# Reading a nanobody interface, mutation by mutation

We start from a 113-residue nanobody (VHH) modelled against a DUF3630 family protein from Dyella, possibly a single domain of it.

Target: MEQFVVRSAVASSDRPTLKFLGDHRAPGFPGVLAILEGRLSGFRTSGSWPAPDDFLWTCSYDGGSFELSDDWGGLFILPLSAAERVLDEVSEALVASGSFERTTEND

Starting design: EVQLVESGGGVVQPGGSLRLSCVASRIISRLLLMAWYRQTPGNQRDWLATINSGGITKYADSVKGRFTVSRDNAKNTVYLQMNSLRPEDTALYYCRDFFTNYWGQGTLVTVSS

The predicted pose of the binder on its target:
């Protein structure tokens, strides 16, 4: 079971985000895009290469839009619209897949 | 269940060529964004080349001009054509489907005199 955290912007000007924990490029790490395509209504996505080994997927679905950022620094979901709804619904989809669980940072 | 299967690895002399194949199940992968990596013992997997569904490609500087990634949609297959092989190209070669994060088992390429 892989884990993720959701970071709120309540105490800062940073955008709220979802960060996947663990080694997101290791064999056996769950395919986040495939999970979201199967569980989010109206899901669409396209990929780009902002750098040779950095990948960015622009995603949309009926509840909003977000980016999935995949590089050596980590795997993140960055809402583009309707941030609270996007993070809630994406979190619910990931948990419902049985492959992920939401955890908290105690810092 | 069978996800991605690499093949075509082998032993070749410096300056030689090999063509690797990565066959995917159509149930599992539509080849939306596929990449080749390689790995030597004790090291991270190094990215080599990427190809998207439209046939747009990008290459690592270390292989640009020597390696070519291509696709055959009818066979649901991605290829890596490797030319002008060098001893430092010796590695286990993997394909990756970015959409699913499936990796193949790897195919070994050995370049030695």
């Amino acid at each position: 079971m892989e884990q993720f955290v959701v970071r709120s912007a309540v105490a800062s000007s940073d955008r709220p985000t979802l960060k996947f924990l663990g080694d997101h490029r290791a064999p056996g790490f769950p395919g986040v895009l495939a999970i979201l395509e199967g569980r989010l209504s109206g899901f669409r996505t396209s990929g780009s290469w902002p750098a040779p080994d950095d990948f960015l997927w622009t995603c949309s679905y009926d509840g909003g839009s977000f980016e999935l950022s995949d590089d050596w620094g980590g795997l993140f979901i960055l809402p583009l619209s309707a941030a609270e709804r996007v993070l809630d619904e994406v979190s619910e989809a990931l948990v419902a897949s049985g492959s992920f669980e939401r955890t908290t940072e105690n810092d | 269940e069978v996800q991605l299967v690499e093949s075509g690895g082998g032993v070749v002399q410096p300056g030689g060529s090999l063509r690797l194949s990565c066959v995917a199940s159509r149930i599992i992968s539509r080849l939306l964004l596929m990449a080749w990596y390689r790995q030597t013992p004790g090291n991270q997997r190094d990215w080599l080349a990427t190809i998207n569904s439209g046939g747009i490609t990008k290459y690592a500087d270390s292989v640009k001009g020597r390696f070519t990634v291509s696709r055959d949609n009818a066979k649901n297959t991605v290829y890596l054509q490797m030319n002008s092989l060098r001893p430092e190209d010796t590695a286990l070669y993997y394909c990756r489907d970015f959409f699913t994060n499936y990796w193949g088992q790897g195919t070994l390429v050995t370049v030695s005199s």

All structures and binding outcomes here are computed; none comes from an experiment. Numbering runs sequentially along each chain, without an antibody scheme, and mutations always refer to the binder.

The binder's CDR3 lies across a target helix and its neighbouring loop. Binder F99 meets the helix, T100, N101 and framework W103 hydrogen-bond to the loop's backbone, and R96 pairs with target D70. Binder L33, T50, N52 and K58 gather around target W49, while R30 forms a salt bridge with target E37.

Each design is compared with the working design, the best so far, which is initially the starting one.

## 1. T50Y+N52D+F99T

Binder T50 and N52 rest against target W49. Binder F99 touches target L33, A34, E37, T45 and W57, with a backbone hydrogen bond to A34.

In the prediction, this change seems to hurt badly. No reliable binding pose emerges. Threonine may be too small to replace the ring, but either CDR2 mutation could also be responsible.

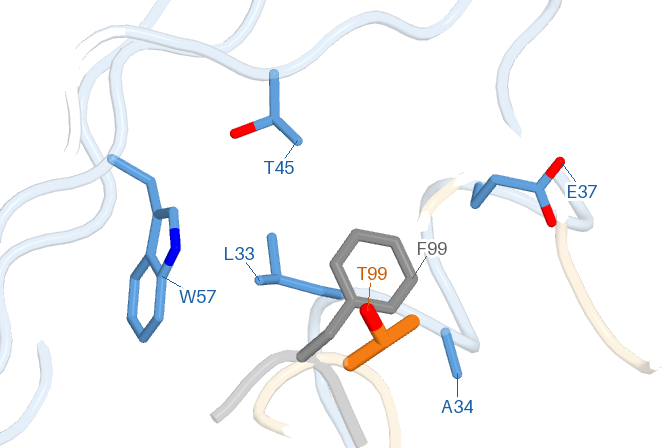
F99T near target L33, A34, E37, T45 and W57, with the old side chain gray, the new one orange and target residues blue. Only one of the repeated predictions is pictured each time, with dashes for its possible hydrogen bonds; the text counts only contacts that most of the models share.

## 2. R30H+T50Y

In CDR1, R30 pairs with target E37; in CDR2, T50 touches target W49.

For R30H+T50Y, predicted binding is lower, and the pose is uncertain. Histidine is mostly neutral and tyrosine is much bulkier than threonine, but we cannot tell which difference matters.

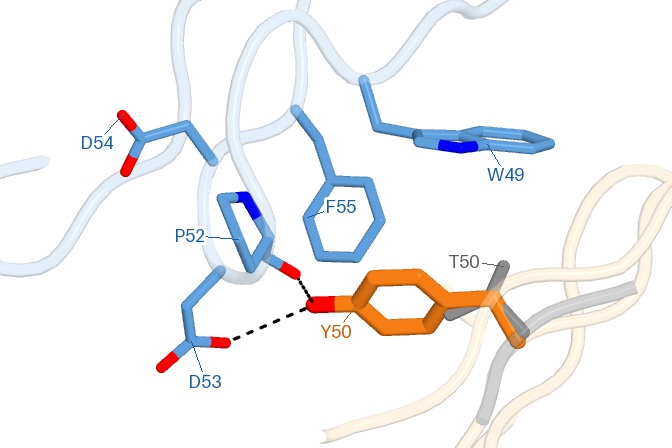
T50Y beside target W49, P52, D53, D54 and F55.

## 3. T50Q+F99L

Binder T50 again starts against target W49, and F99 against the helix and target T45 and W57.

Under T50Q+F99L, the interface is expected to become much weaker. The binder cannot be placed with confidence. Leucine preserves hydrophobicity without the flat ring, so shape may matter at 99, although the longer glutamine confounds that reading.

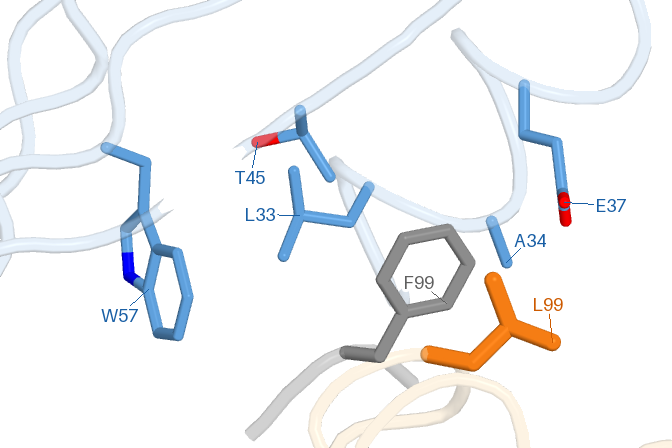
F99L among target L33, A34, E37, T45 and W57.

## 4. K58R+F99D+N101D

Binder K58 lies along target W49 and hydrogen-bonds to its backbone. F99 contacts the helix, and N101 bonds to the backbone of target A26 and F29.

Relative to the working design, predicted affinity is sharply lowered, with no dependable pose. Plausibly, D99 puts a negative charge near target E37, while D101 lacks asparagine's side-chain hydrogen-bond donor.

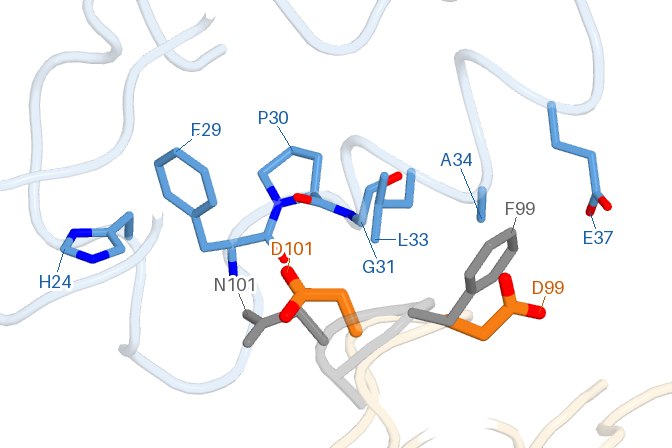
F99D and N101D near target F29, G31, L33, A34 and E37, overlaid on the earlier design's pose.

## 5. L33I+T100L

Binder L33 touches target W49 and W57, and T100 makes a backbone-to-backbone hydrogen bond with target G31.

What this pair does, basically, is reduce predicted binding severely. The docking is unresolved, and the old contacts offer little explanation: isoleucine resembles leucine, and a backbone bond needs no particular side chain.

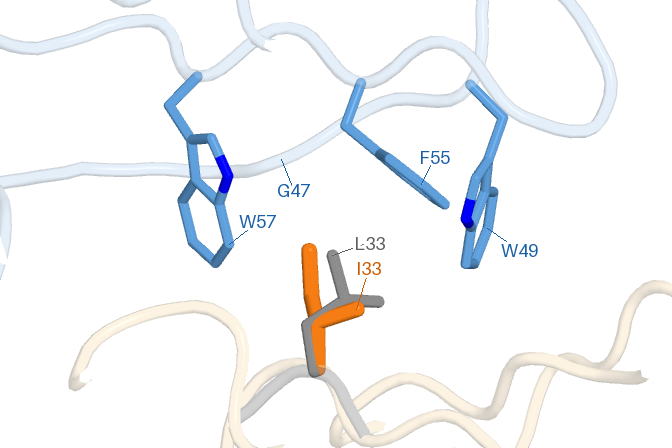
L33I near target G47, W49, F55 and W57, overlaid on the earlier design's pose.

## 6. L33D+K58L+F99W

Binder L33 and K58 both contact target W49, with L33 also reaching W57. F99 sits against the helix.

The change seems to help predicted binding, and this becomes the working design.

Binder D33 touches target F55 and W57 and hydrogen-bonds to W57. L58 meets target A51 and P52. W99 contacts target L33, E37, T45 and now F43, keeping the backbone bond to A34. Nearby, binder T50 leaves target W49, while N52 gains hydrogen bonds to target S48 and contact with P50.

The larger indole probably fills its site better, aspartate suits the NH of a tryptophan, and leucine suits a nonpolar loop. The three mutations share the credit.

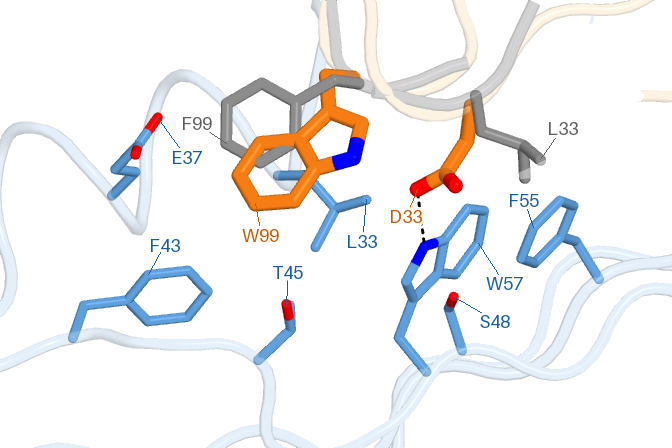
F99W and L33D with target L33, E37, F43, T45, S48, F55 and W57.

## 7. R30E+L58I

Binder R30 holds its salt bridge to target E37, and L58 rests on target A51 and P52.

For R30E+L58I, predicted binding is higher, so both mutations are carried into the working design.

E30 has no persistent target contact, which suggests the salt bridge is dispensable here. I58 adds target P50 to its neighbours. Its branching may fit this proline-rich stretch better, though neither mutation is tested alone.

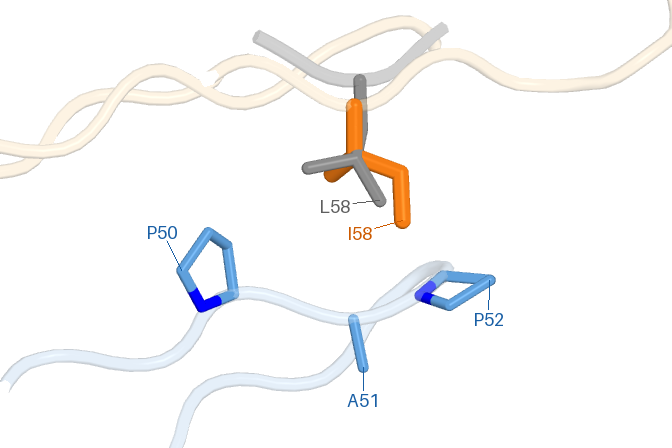
L58I against target P50, A51 and P52.

## 8. N52Y+I58F+R96D

Binder N52 hydrogen-bonds to target S48 and touches P50 and F55, while I58 covers target P50 to P52. R96 pairs with target D70, close to the like-charged target R25.

Under these mutations, the interface is predicted to become far weaker, and no trustworthy pose results. The new rings may crowd the proline loop, and D96 would face target D70 with the same charge.

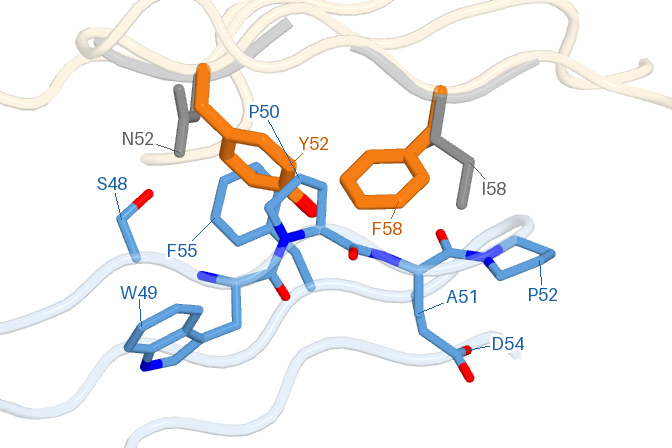
N52Y and I58F near target S48, P50, A51, P52 and F55, overlaid on the earlier design's pose.

## 9. D33L+I56G+W99V

Binder D33 bonds to target W57, I56 touches target P50, and W99 spans target L33, E37, F43 and T45.

Compared with the working design, computed affinity is greatly lowered. The binder's position is uncertain. Each mutation removes something potentially useful: a hydrogen-bond acceptor, a nonpolar side chain or a large ring.

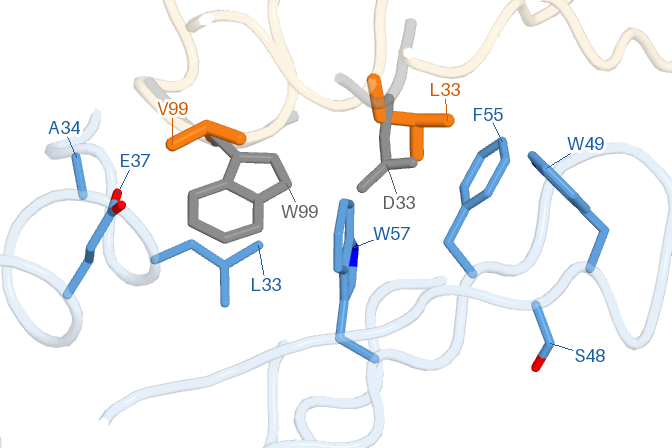
W99V and D33L with target L33, A34, E37, F55 and W57.

## 10. R96H+F98I

Binder R96 forms the salt bridge to target D70. F98 touches target F55, W57 and D70.

The predicted effect is to reduce binding heavily, leaving no convincing pose. Histidine probably lacks the reach and charge for D70, and isoleucine offers less surface to the target's aromatic rings.

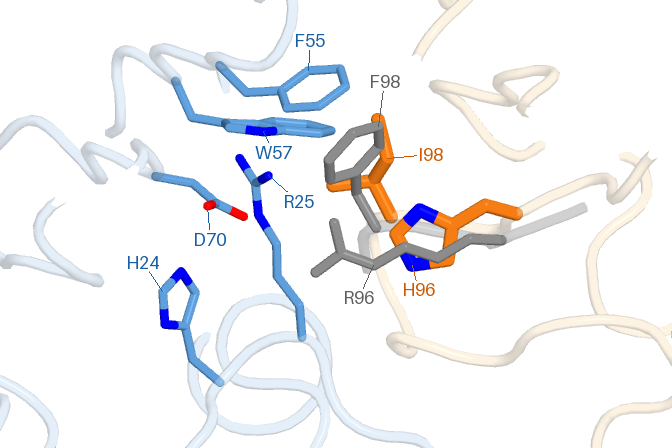
F98I and R96H near target H24, R25, F55, W57 and D70.

## 11. I28T+W99Y

Binder I28 has no lasting contact with the target. W99 lies against the helix and reaches target F43 and T45.

This change seems to hurt predicted binding considerably. T28 also stays clear of the target. Y99 touches target L33, A34 and E37 and hydrogen-bonds to E37, but loses F43, T45 and the A34 backbone bond. Binder N52 also loses its bond to the target S48 side chain. Position 99 is the likelier cause, though T28 could alter CDR1 indirectly.

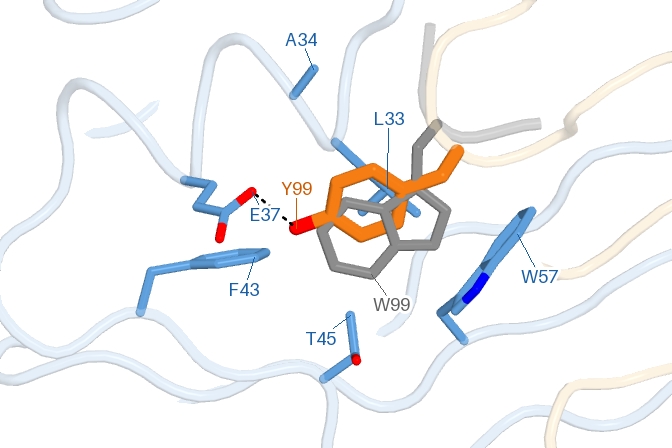
W99Y among target L33, A34, E37, F43, T45 and W57.

## 12. F98Y+W99Y

Binder F98 meets target F55, W57 and D70, while W99 occupies the site between the helix and target F43.

For F98Y+W99Y, modelled binding is much lower. Y98 keeps the same neighbours, and Y99 repeats the contacts of design 11. The recurrence suggests that a hydrogen bond to target E37 does not compensate for losing tryptophan's fit.

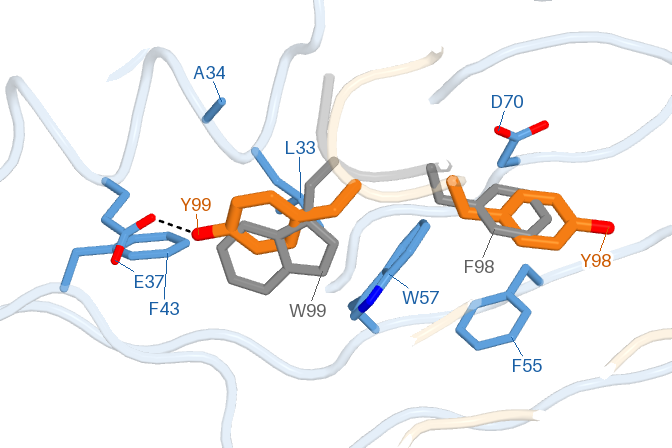
W99Y and F98Y with target L33, A34, E37, F43, F55, W57 and D70.

## 13. D33E+I56L+I58F

Binder D33 sits by target F55 and bonds to W57. I56 and I58 share target P50, with I58 extending to P52.

Under this combination, the interface is expected to weaken greatly. No pose is well supported. Each residue keeps its chemical class, so length and shape are plausible culprits.

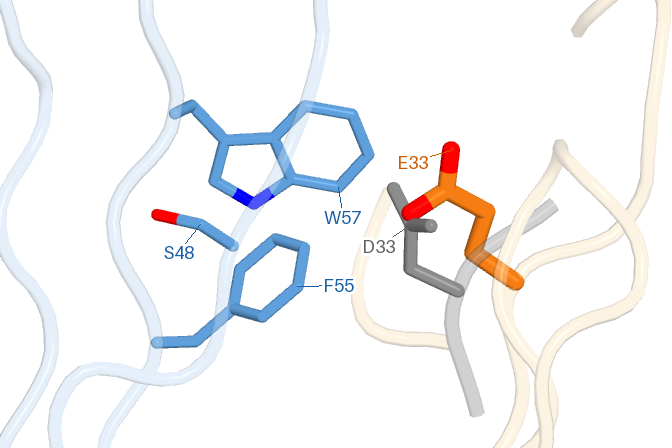
D33E beside target S48, F55 and W57.

## 14. D33V+W99I+N101K

Binder D33 bonds to target W57, W99 contacts the helix, and N101 bonds to the backbone of target A26 and F29.

Relative to the working design, predicted affinity is steeply lowered, and placement is unreliable. Valine's side chain cannot hydrogen-bond, isoleucine is much smaller than tryptophan, and lysine may overshoot the loop backbone. Any of these could contribute.

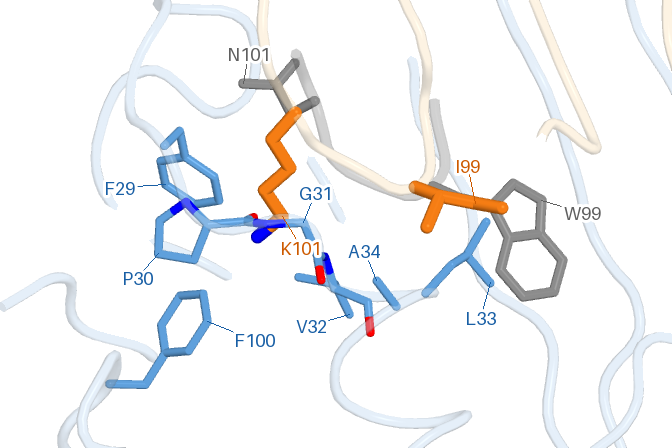
W99I and N101K near target F29, P30, G31, L33 and A34, overlaid on the earlier design's pose.

## 15. I56L+I58L+W99F

Binder I56 touches target P50, I58 covers target P50 to P52, and W99 reaches target F43 and T45.

What these mutations do is cut predicted binding substantially. L56 loses steady contact, and L58 shifts to target W49. F99 keeps the helix and its backbone bond but misses F43 and T45. Binder T50 loses target P50, and N52 loses target F55 and the S48 side-chain bond. Conservative swaps appear to loosen both patches.

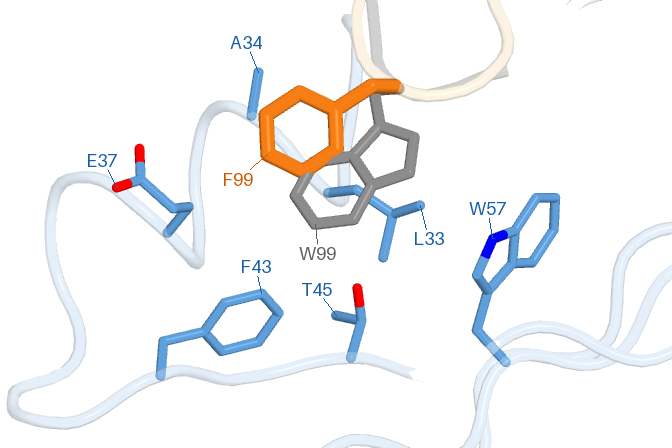
W99F among target L33, A34, E37, F43, T45 and W57.

## 16. N52P+I58L

Binder N52 hydrogen-bonds to both the backbone and side chain of target S48. I58 lies along target P50, A51 and P52.

The change seems to hurt predicted binding. Binder P52 still touches target P50 and F55, but the S48 bonds are gone. L58 no longer reaches target P52, and binder T50 and I56 lose target P50. Proline cannot donate hydrogen bonds and may also reshape CDR2; leucine's share is unresolved.

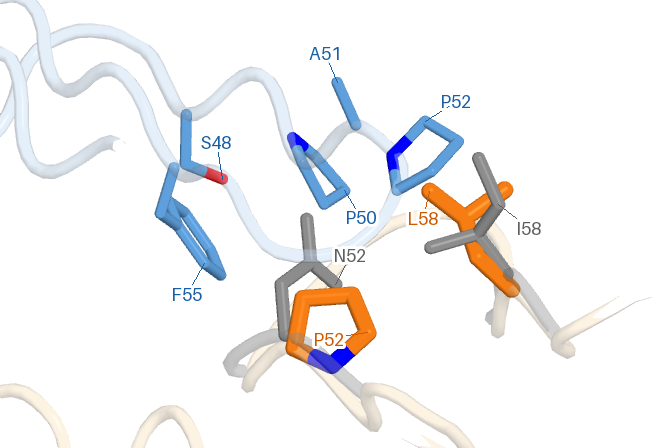
I58L and N52P with target S48, P50, A51, P52 and F55.

## 17. D33L+I58K+W99F

These mutations restore the starting residues where D33 bonds to target W57, I58 covers the proline loop and W99 reaches target F43.

For this reversion, predicted binding is far lower. Binder L33 and K58 return to target W49, the W57 hydrogen bond disappears, and F99 misses target F43 and T45. Binder R45 regains target P27, but N52 and F98 lose contacts. Only R30E now differs from the start, so that mutation alone apparently cannot sustain the gains.

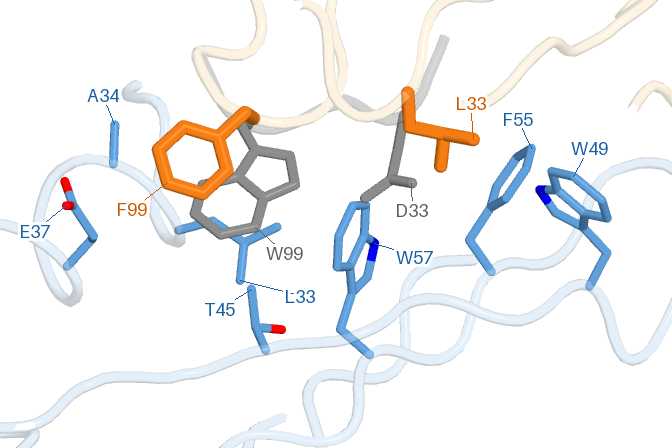
W99F and D33L with target L33, A34, E37, W49, F55 and W57.

## 18. D33N+R96I

Binder D33 hydrogen-bonds to target W57, while R96 touches target R25 and pairs with D70.

Under D33N+R96I, the modelled interface becomes much weaker, without a credible pose. Isoleucine removes both the possible repulsion from R25 and the salt bridge, perhaps a poor trade. Neutralizing position 33 may also cost something.

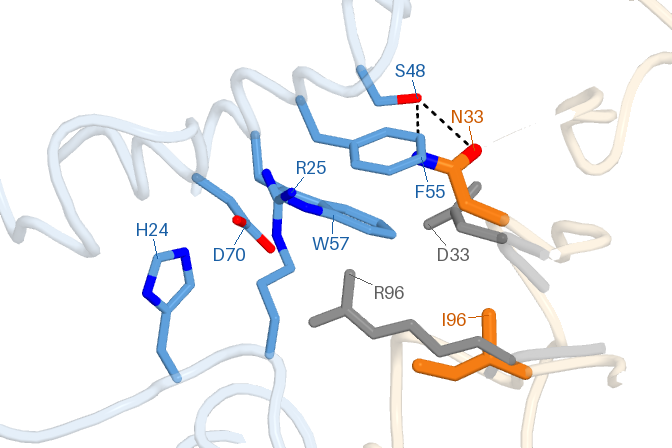
D33N and R96I near target R25, S48, F55, W57 and D70.

## 19. T50E+I58Y+R96Y

Binder T50 touches target P50 and F55, I58 follows the proline loop, and R96 pairs with target D70.

Against the working design, predicted affinity is lowered by a wide margin, and the pose remains undetermined. Glutamate brings negative charge toward target D53 and D54, Y58 may be too bulky, and Y96 cannot form a salt bridge.

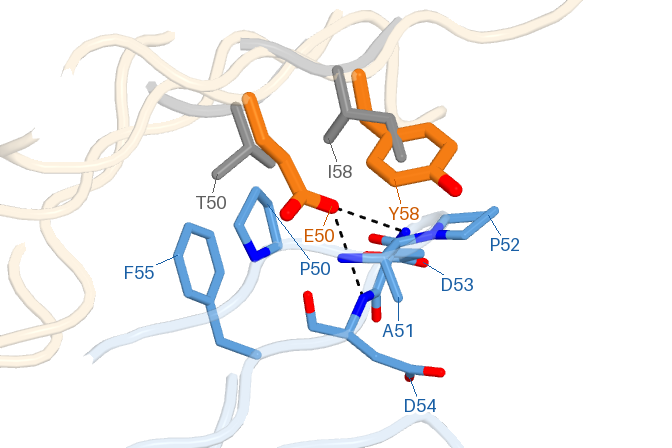
T50E and I58Y near target P50, A51, P52, D53, D54 and F55.

## The best design and what the target favors

Design 7 is the best overall, carrying R30E+L33D+K58I+F99W relative to the start. Its predicted binding is far better than the starting design's, and its interface is modelled with confidence.

Final design: EVQLVESGGGVVQPGGSLRLSCVASRIISELLDMAWYRQTPGNQRDWLATINSGGITIYADSVKGRFTVSRDNAKNTVYLQMNSLRPEDTALYYCRDFWTNYWGQGTLVTVSS

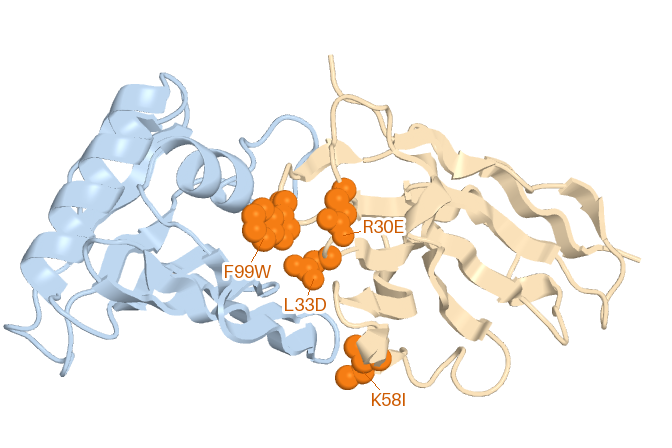
The final complex, with the target pale blue, the binder pale orange and side chains that differ from the start as orange spheres.

Because mutations come in groups, preferences at single positions remain inferences. In CDR3, the predictions favor tryptophan at binder 99, reaching from the helix to target F43 and T45. They retain phenylalanine at 98 against target F55 and W57, and arginine at 96 for target D70. Binder T100, N101 and W103 supply hydrogen bonds to the target loop's backbone.

Elsewhere, they favor a short acid at binder 33 for target W57 and asparagine at 52 for target S48. Compact, branched T50, I56 and I58 suit the target's proline loop, with framework W47 against target P52 and D53. Binder 30 needs no salt bridge.

The predictions argue against smaller residues at binder 99, even aromatic ones, against bulky side chains at 50, 52 and 58, and against giving up the arginine at 96.